The target is a gammaproteobacterial molybdopterin synthase sulfur carrier subunit: MTVKIVFFANLREALGVDSVDLQVSGSSSVSTLISQLAKRYSSEWLELLTAENIRIAVNHEMINEDAVVVDGDEVAFFPPVTGG

The starting binder is a nanobody: QVQLQESGGGLVQAGGSLRLSCAASGNFRGLILMGWYRQAPGKERELVAGILLDGDLLYADSVKGRFTISRDNAKNTVYLQMNSLKPEDTAVYYCAVRVLPGYDPSSRSVYWGQGTQVTVSS

Here is the predicted structure of the unmutated complex.
């Protein structure tokens, strides 16, 4: 299973990439994907992607609870809105 | 909401051992990591050890082979066994829980305990 992980705004600069493809076994959840990213890359990724007010979308739909992801899904991370 | 209660810190001689515990209570969504951070005076808070959602463990390089993190799922409690302690391990140790970020303004994506002092004398 391959999921495309996309980063927006200053997350791209903080992480040094716009997107990554993540391969995982079987069906998964967004929380599992974050755990896998932390293990594959670093604990800095964990901290950036779970910082306060990070927003997450699956296939362009914002989630407020954990969500199941399947092969070919896109998971996007948005940084906190500044100036608010 | 999540509450964290730490215990087990104290003063110990170099080469000694301590065991920290952290009991978590409350509702949280999308658990990602449960573990320990530490902050020495004048330094930034750093991850010491964590248990990821799938059970995989993370350790800081400075503690590998000396510290062991474990979890009792029935009690929702994590433990940090700290062996072969060095003066450089002196810090306030914080239990932490990282969860899936969400829209709920009353919820957080990171929860912290109050901290417990560990002091290692030479």
């Amino acid at each position: 299973m391959t999921v495309k992980i996309v980063f927006f705004a200053n997350l791209r600069e903080a992480l040094g990439v716009d997107s990554v493809d993540l391969q995982v076994s079987g069906s998964s959840s967004v929380s599992t994907l974050i755990s896998q990213l932390a293990k594959r890359y670093s604990s800095e990724w964990l901290e950036l992607l779970t910082a306060e007010n990070i927003r997450i979308a699956v296939n362009h739909e914002m989630i407020n609870e954990d969500a199941v992801v399947v092969d070919g899904d896109e998971v996007a991370f948005f940084p906190p809105v500044t100036g608010g | 909401q999540v509450q964290l209660q730490e215990s087990g810190g104290g003063l110990v001689q170099a080469g000694g051992s301590l065991r920290l515990s952290c009991a978590a209570s409350g509702n949280f969504r999308g658990l990602i990591l449960m573990g320990w951070y530490r902050q020495a005076p004048g330094k930034e808070r750093e991850l010491v050890a964590g248990i990821l959602l799938d059970g995989d463990l993370l350790y800081a390089d400075s503690v590998k082979g000396r510290f062991t993190i474990s979890r009792d799922n029935a009690k929702n409690t994590v433990y940090l066994q700290m062996n072969s302690l060095k003066p450089e391990d002196t810090a306030v140790y914080y239990c932490a829980v990282r969860v899936l970020p969400g829209y709920d303004p009353s919820s957080r994506s990171v929860y912290w305990g109050q901290g417990t002092q560990v002091t290692v004398s030479s």

The site spans the target's helical residues between V30 and T50, the stretch from A51 to I56, and a loop from I63 to D66. The nanobody's first two binding loops, CDR1 and CDR2, lie against the helices, while CDR3 reaches across the rest. Numbering is sequential along each chain, with no antibody scheme.

Every structure here, and every gain, loss or tie, is a computational estimate rather than a measurement. Each mutant is compared with the template, the best design so far, and only an improvement is carried forward.

After P101A and R108L, both in CDR3, the predicted affinity is far lower. The proline ring nestles against target T50, I54 and I56, whereas alanine only grazes N64 and E65. Position 108 gives up a faint touch on target E52, and binder S109 loses its hydrogen bonds to target A51 and E52. Rigid proline may both fill space and hold the loop in shape.

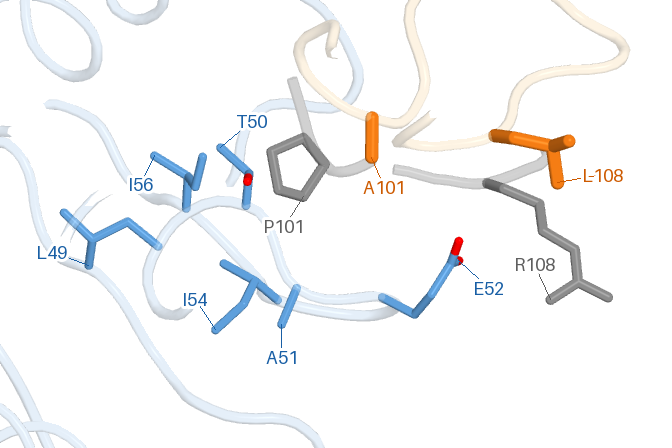
P101A and R108L near target T50, E52, I54 and I56, with old side chains gray, new ones orange and target residues blue. Only one of the repeated predictions is pictured each time, with dashes for its possible hydrogen bonds; the text goes by what most predictions agree on, which may be fewer bonds.

The mutant with L53V in CDR2 and G102S in CDR3 is predicted to perform better than the template. Serine hydrogen-bonds to target N64, which glycine only brushed, while the shorter valine eases away from target S31 and T32. The new polar contact plausibly helps, though the two effects cannot be separated. Both replacements enter the template.

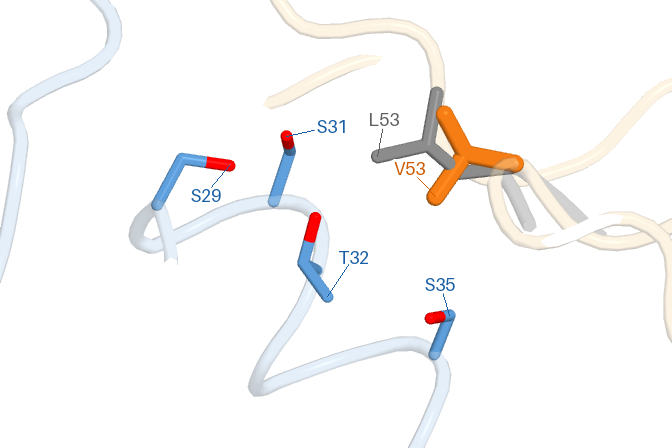
L53V beside target S31, T32 and S35.

CDR1 is altered by G30T and L31H, and the modelled grip stays about as it was. Threonine settles against target D66, while histidine loses leucine's marginal contact with target S31. Elsewhere, binder S109 gains packing against target E52 and binder I32 leaves target S35, so small changes may cancel.

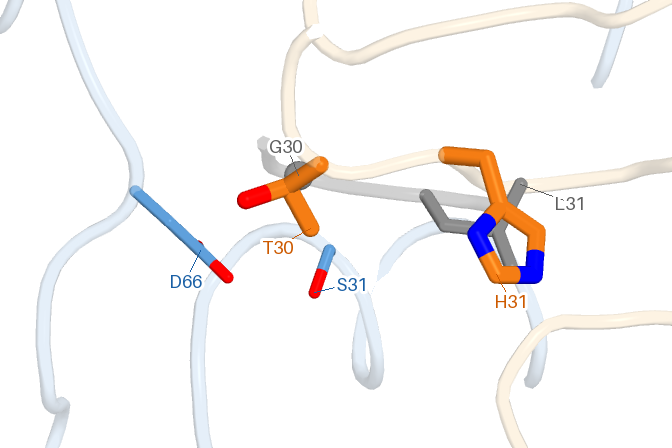
G30T and L31H with target S31 and D66.

With L52R in CDR2 and D104E in CDR3, the computed affinity drops sharply. Arginine lies against target S35 and K39 as leucine did, and glutamate adds a hydrogen bond to target N64, so the contacts do not explain the loss. One possibility is repulsion between arginine and the similarly positive K39.

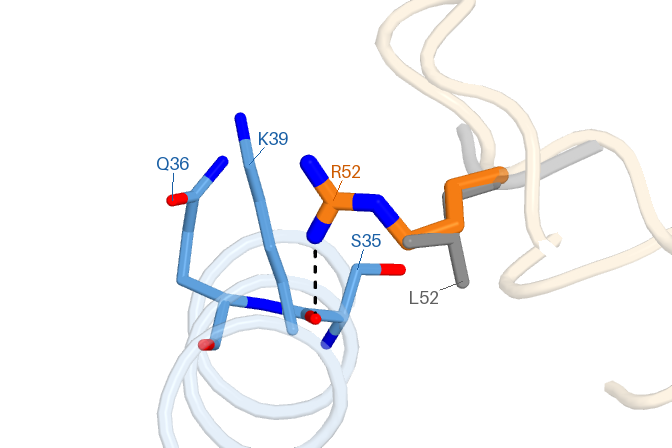
L52R next to target S35, Q36 and K39.

The D54E and R108M mutant is expected to perform on a par with the template. In CDR2, the longer glutamate keeps a hydrogen bond to target Q36 and rests against T32, but drops the salt bridge to K39. In CDR3, uncharged methionine forfeits a salt bridge to target E52. Neither charge pair appears essential here.

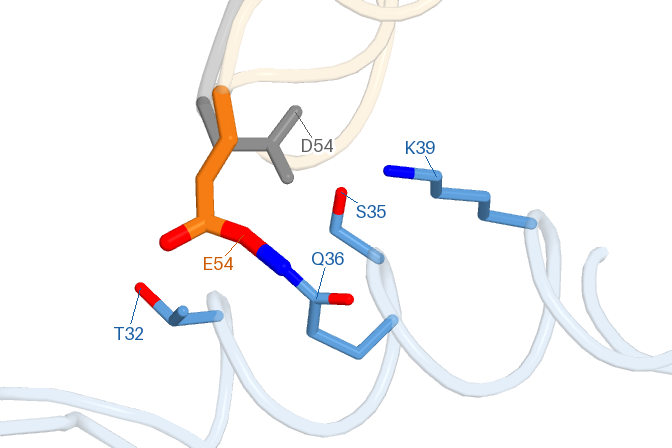
D54E among target T32, Q36 and K39.

Introducing R29P and L31V into CDR1 loosens the predicted grip. Arginine's light touch on target E65 disappears, while valine, like leucine, only skims target S31. These changes explain little, although proline could restrict the loop, and it removes a positive charge near an acidic patch.

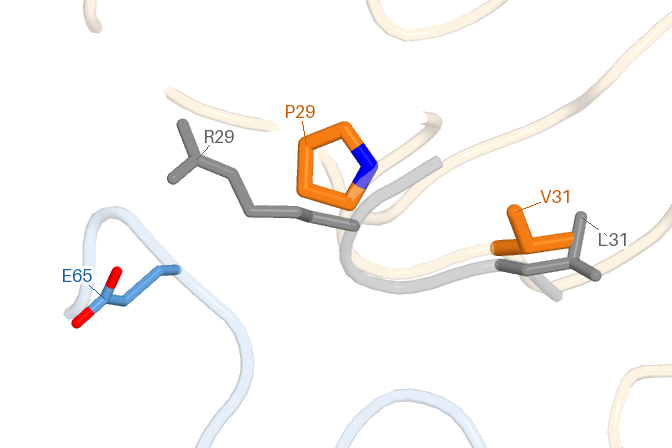
R29P and L31V with target E65.

After L52H in CDR2 and Y103S in CDR3, the estimated affinity is about the same. Histidine stays against target K39 and hydrogen-bonds to S35, so position 52 seems to accept a polar, mostly neutral side chain. Serine gives up tyrosine's packing against target R55 and N64 but still makes a hydrogen bond to N64.

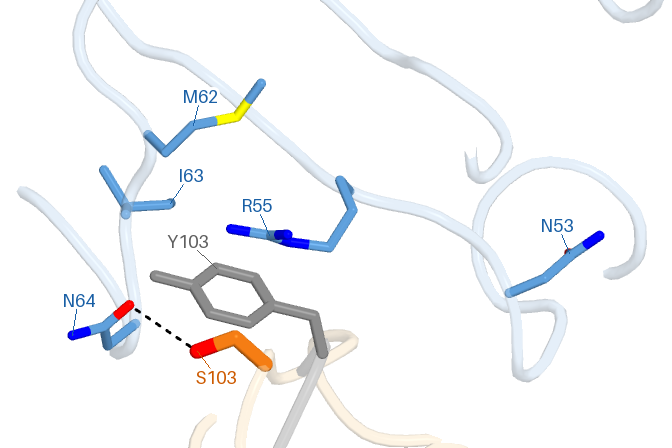
Y103S near target R55, M62 and N64.

The mutant carrying I32H and L33V in CDR1 is predicted to fare far worse than the template. Isoleucine sits against target S31, I34 and S35, whereas histidine finds no lasting partner. Valine preserves the contact with target L46. That points toward position 32, where a polar ring may fit poorly beside the target's hydrophobic I34.

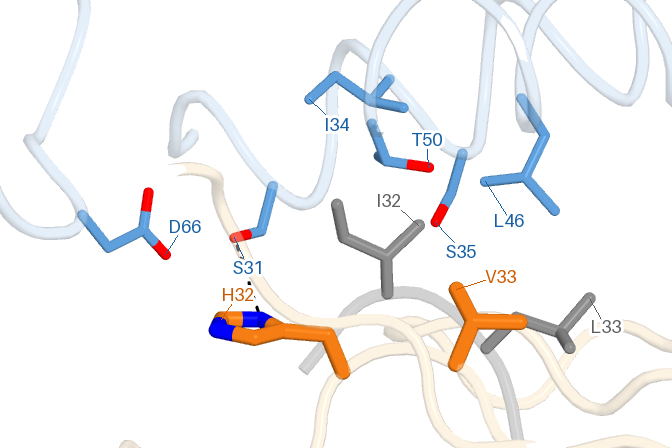
I32H and L33V facing target S31, I34, S35 and L46.

The binder takes G30N in CDR1 and L100V in CDR3, and its modelled grip tightens. Where glycine made only glancing contact, asparagine lies against target E65 and hydrogen-bonds to the D66 backbone. Valine keeps target D66 but trades V30, I56 and E65 for S31. Binder R29 also gains a salt bridge to target E65, suggesting a better polar match to this acidic loop. Both replacements join the template.

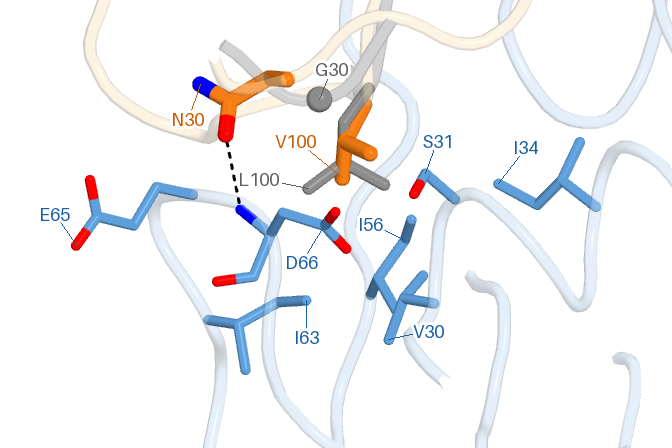
L100V and G30N around target S31, I56, E65 and D66.

Following I32V in CDR1 and V99K in CDR3, the predicted affinity is higher. Valine retains target S31 and I34 and adds T50, against which binder R98 now also packs. Position 99 only brushes target T50 either way. The smaller residue at 32 may let the surfaces settle closer, and lysine may complement the site's negative charge. Both are carried forward.

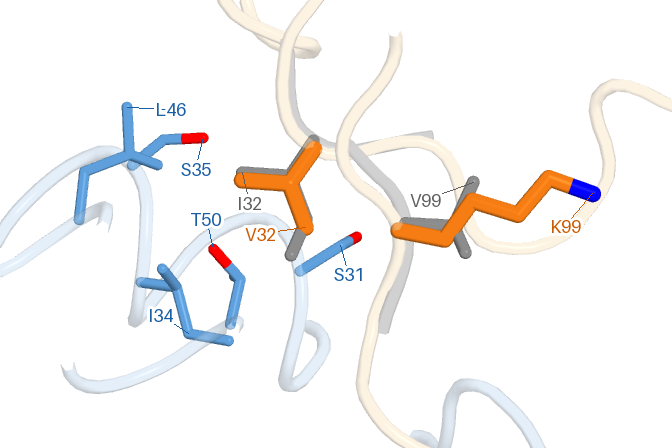
I32V and V99K with target S31, I34 and T50.

The mutant with N30T in CDR1 and S102T in CDR3 is computed to perform worse than the template. Both threonines touch the target, but the hydrogen bonds to its backbone at D66 and N64 are gone. Threonine branches close to the main chain, which may leave its hydroxyl poorly placed to reproduce them.

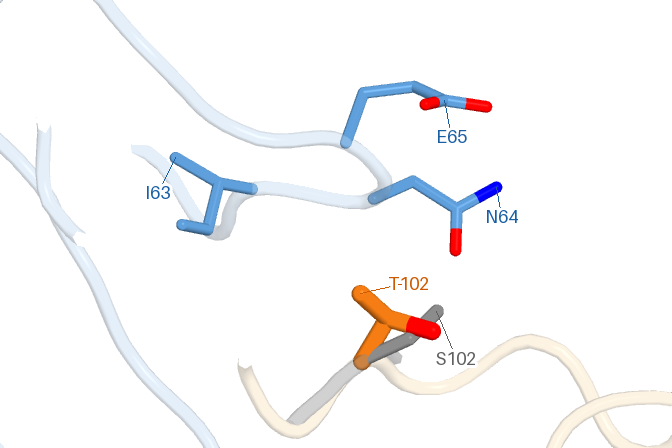
S102T alongside target I63, N64 and E65.

CDR3 is altered by V100Y and S109G, greatly weakening the expected grip. Tyrosine swaps target S31 and D66 for V30, I56, I63 and E65, while binder N30 loses its bond to the target's D66 backbone. Glycine abandons serine's hydrogen bonds to target T50, A51 and E52. The new aromatic packing apparently cannot make up for these polar losses.

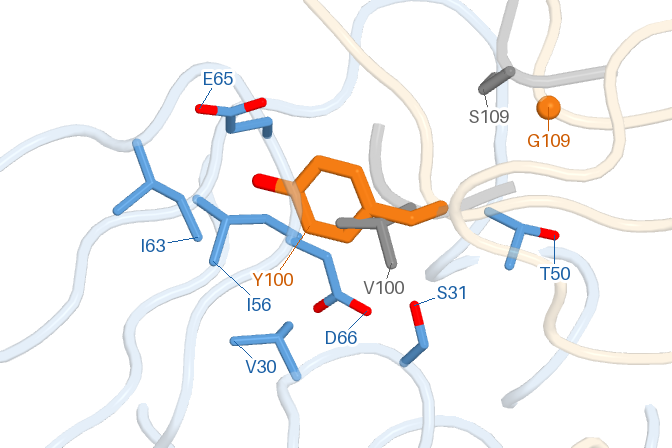
V100Y and S109G with target V30, T50, I56 and E65.

After V53T in CDR2 and R98V in CDR3, the modelled affinity is lower. Threonine meets target S31 much as valine did. Arginine, however, stretches along target L46 and E47 and hydrogen-bonds to T50, and its short replacement only rests against T50. Binder L33 also loses target L46, and framework Y37 its hydrogen bond to target E47, so arginine may support this whole patch.

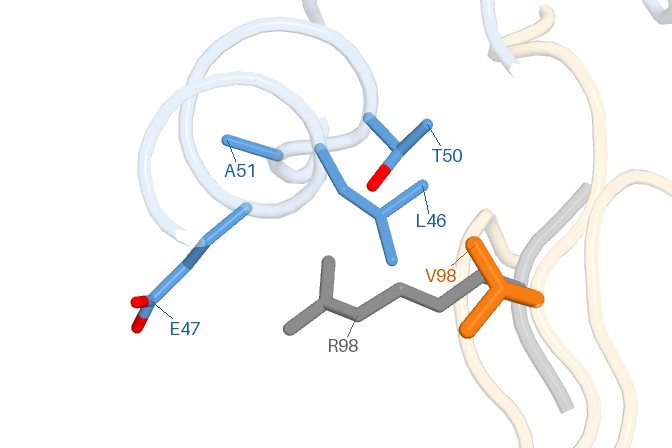
R98V beside target L46, E47 and T50.

The V32W and V53S mutant is predicted to fall far below the template. In CDR1, tryptophan keeps valine's partners, adds target L46 and bonds to the S31 backbone, while serine in CDR2 lets go of target S31. The binder shifts position, and its N30 parts from target E65 and D66. The bulky ring probably wins local contacts at the expense of overall fit.

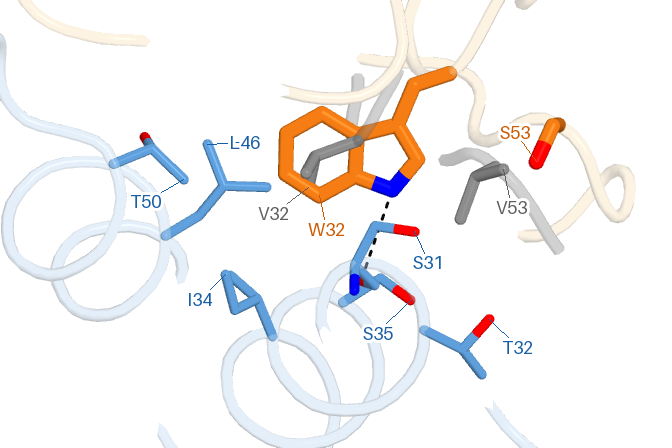
V32W and V53S near target S31, I34, L46 and T50.

Changing the binder by D54G in CDR2 and S109R in CDR3 loosens its computed grip. The salt bridges from binder D54 and D56 to target K39 both vanish. Arginine lies along target A51 and E52 and bonds to the I54 backbone, but preserves little of serine's hydrogen-bond network. Either disruption could account for the decline.

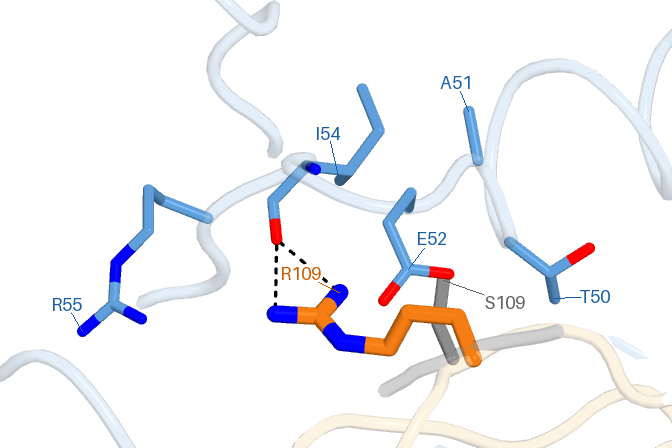
S109R with target T50, A51, E52 and I54.

With V32A in CDR1 and S102Q in CDR3, the predicted affinity is essentially unchanged. Alanine gives up valine's snug fit against target S31, I34 and T50. Glutamine keeps the bond to the target's N64 backbone and adds packing there, perhaps offsetting the loss.

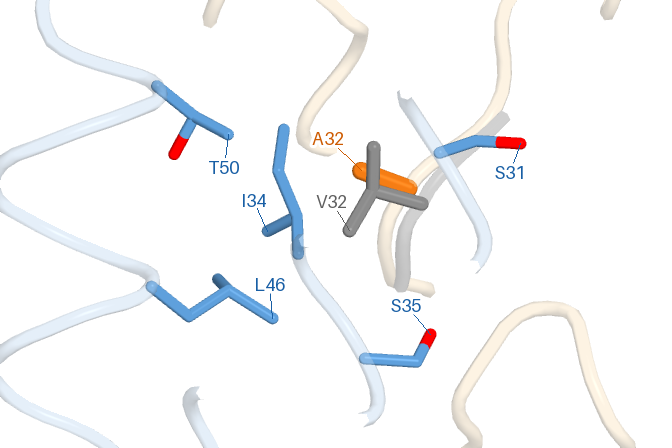
V32A facing target S31, I34 and T50.

The CDR3 mutant with Y103Q and V110I is expected to roughly match the template. Glutamine only skims target R55 and N64, where tyrosine sat firmly. Isoleucine keeps the backbone hydrogen bond to target E52 and adds packing against it. As with Y103S, the aromatic ring seems dispensable.

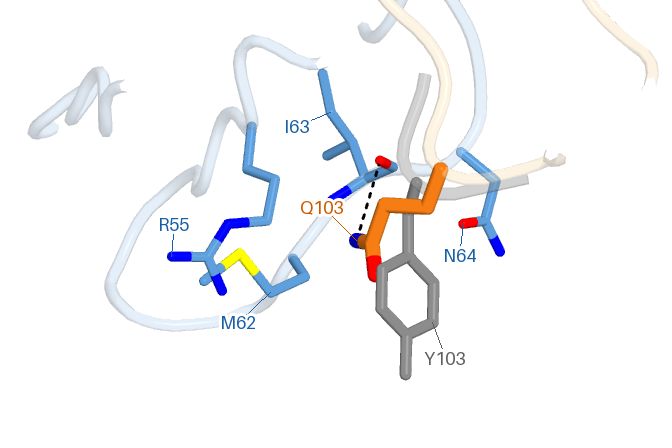
Y103Q near target R55, M62, I63 and N64.

CDR1 receives L31F and V32L, and the modelled grip becomes much weaker. Position 31 still only grazes target S31. Leucine adds target L46 to valine's partners, but binder S109 loses its bonds to the target backbone at T50 and A51. As with tryptophan, extra reach at position 32 may disturb contacts elsewhere.

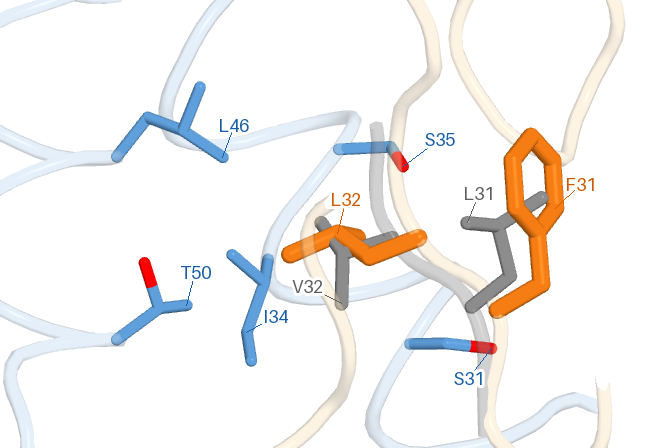
V32L and L31F with target S31, I34, L46 and T50.

The best design overall carries G30N, I32V, L53V, V99K, L100V and G102S. It is predicted to bind far better than the starting nanobody, with a confidently modelled interface.

Its sequence is: QVQLQESGGGLVQAGGSLRLSCAASGNFRNLVLMGWYRQAPGKERELVAGILVDGDLLYADSVKGRFTISRDNAKNTVYLQMNSLKPEDTAVYYCAVRKVPSYDPSSRSVYWGQGTQVTVSS

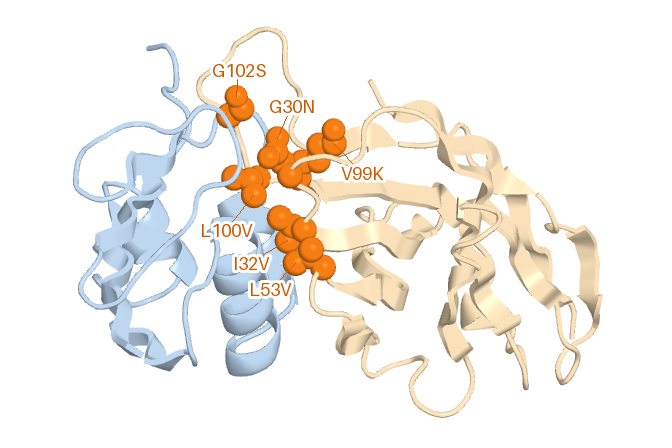
The whole final complex, with the target pale blue, the binder pale orange and side chains that differ from the start as orange spheres.

For this target, the predictions favor compact nonpolar side chains amid well-placed hydrogen bonds, although paired replacements make each single-position preference an inference. Valine suits binder position 32, against target S31, I34 and T50. In CDR3, V100 fits beside target S31 and D66, and P101 against target T50, I54 and I56. The target's loop backbones call for polar partners: binder N30 for D66, S102 or perhaps glutamine for N64, and S109 for T50 through E52. Long R98 is favored along target L46, E47 and T50, as are acidic CDR2 residues near target K39. Binder positions 103 and 108 look more forgiving.

The predictions disfavor histidine, leucine or tryptophan at binder position 32, arginine at 52, and replacing P101, R98 or S109. Above all, they discourage added bulk that gains local contact while breaking hydrogen bonds elsewhere.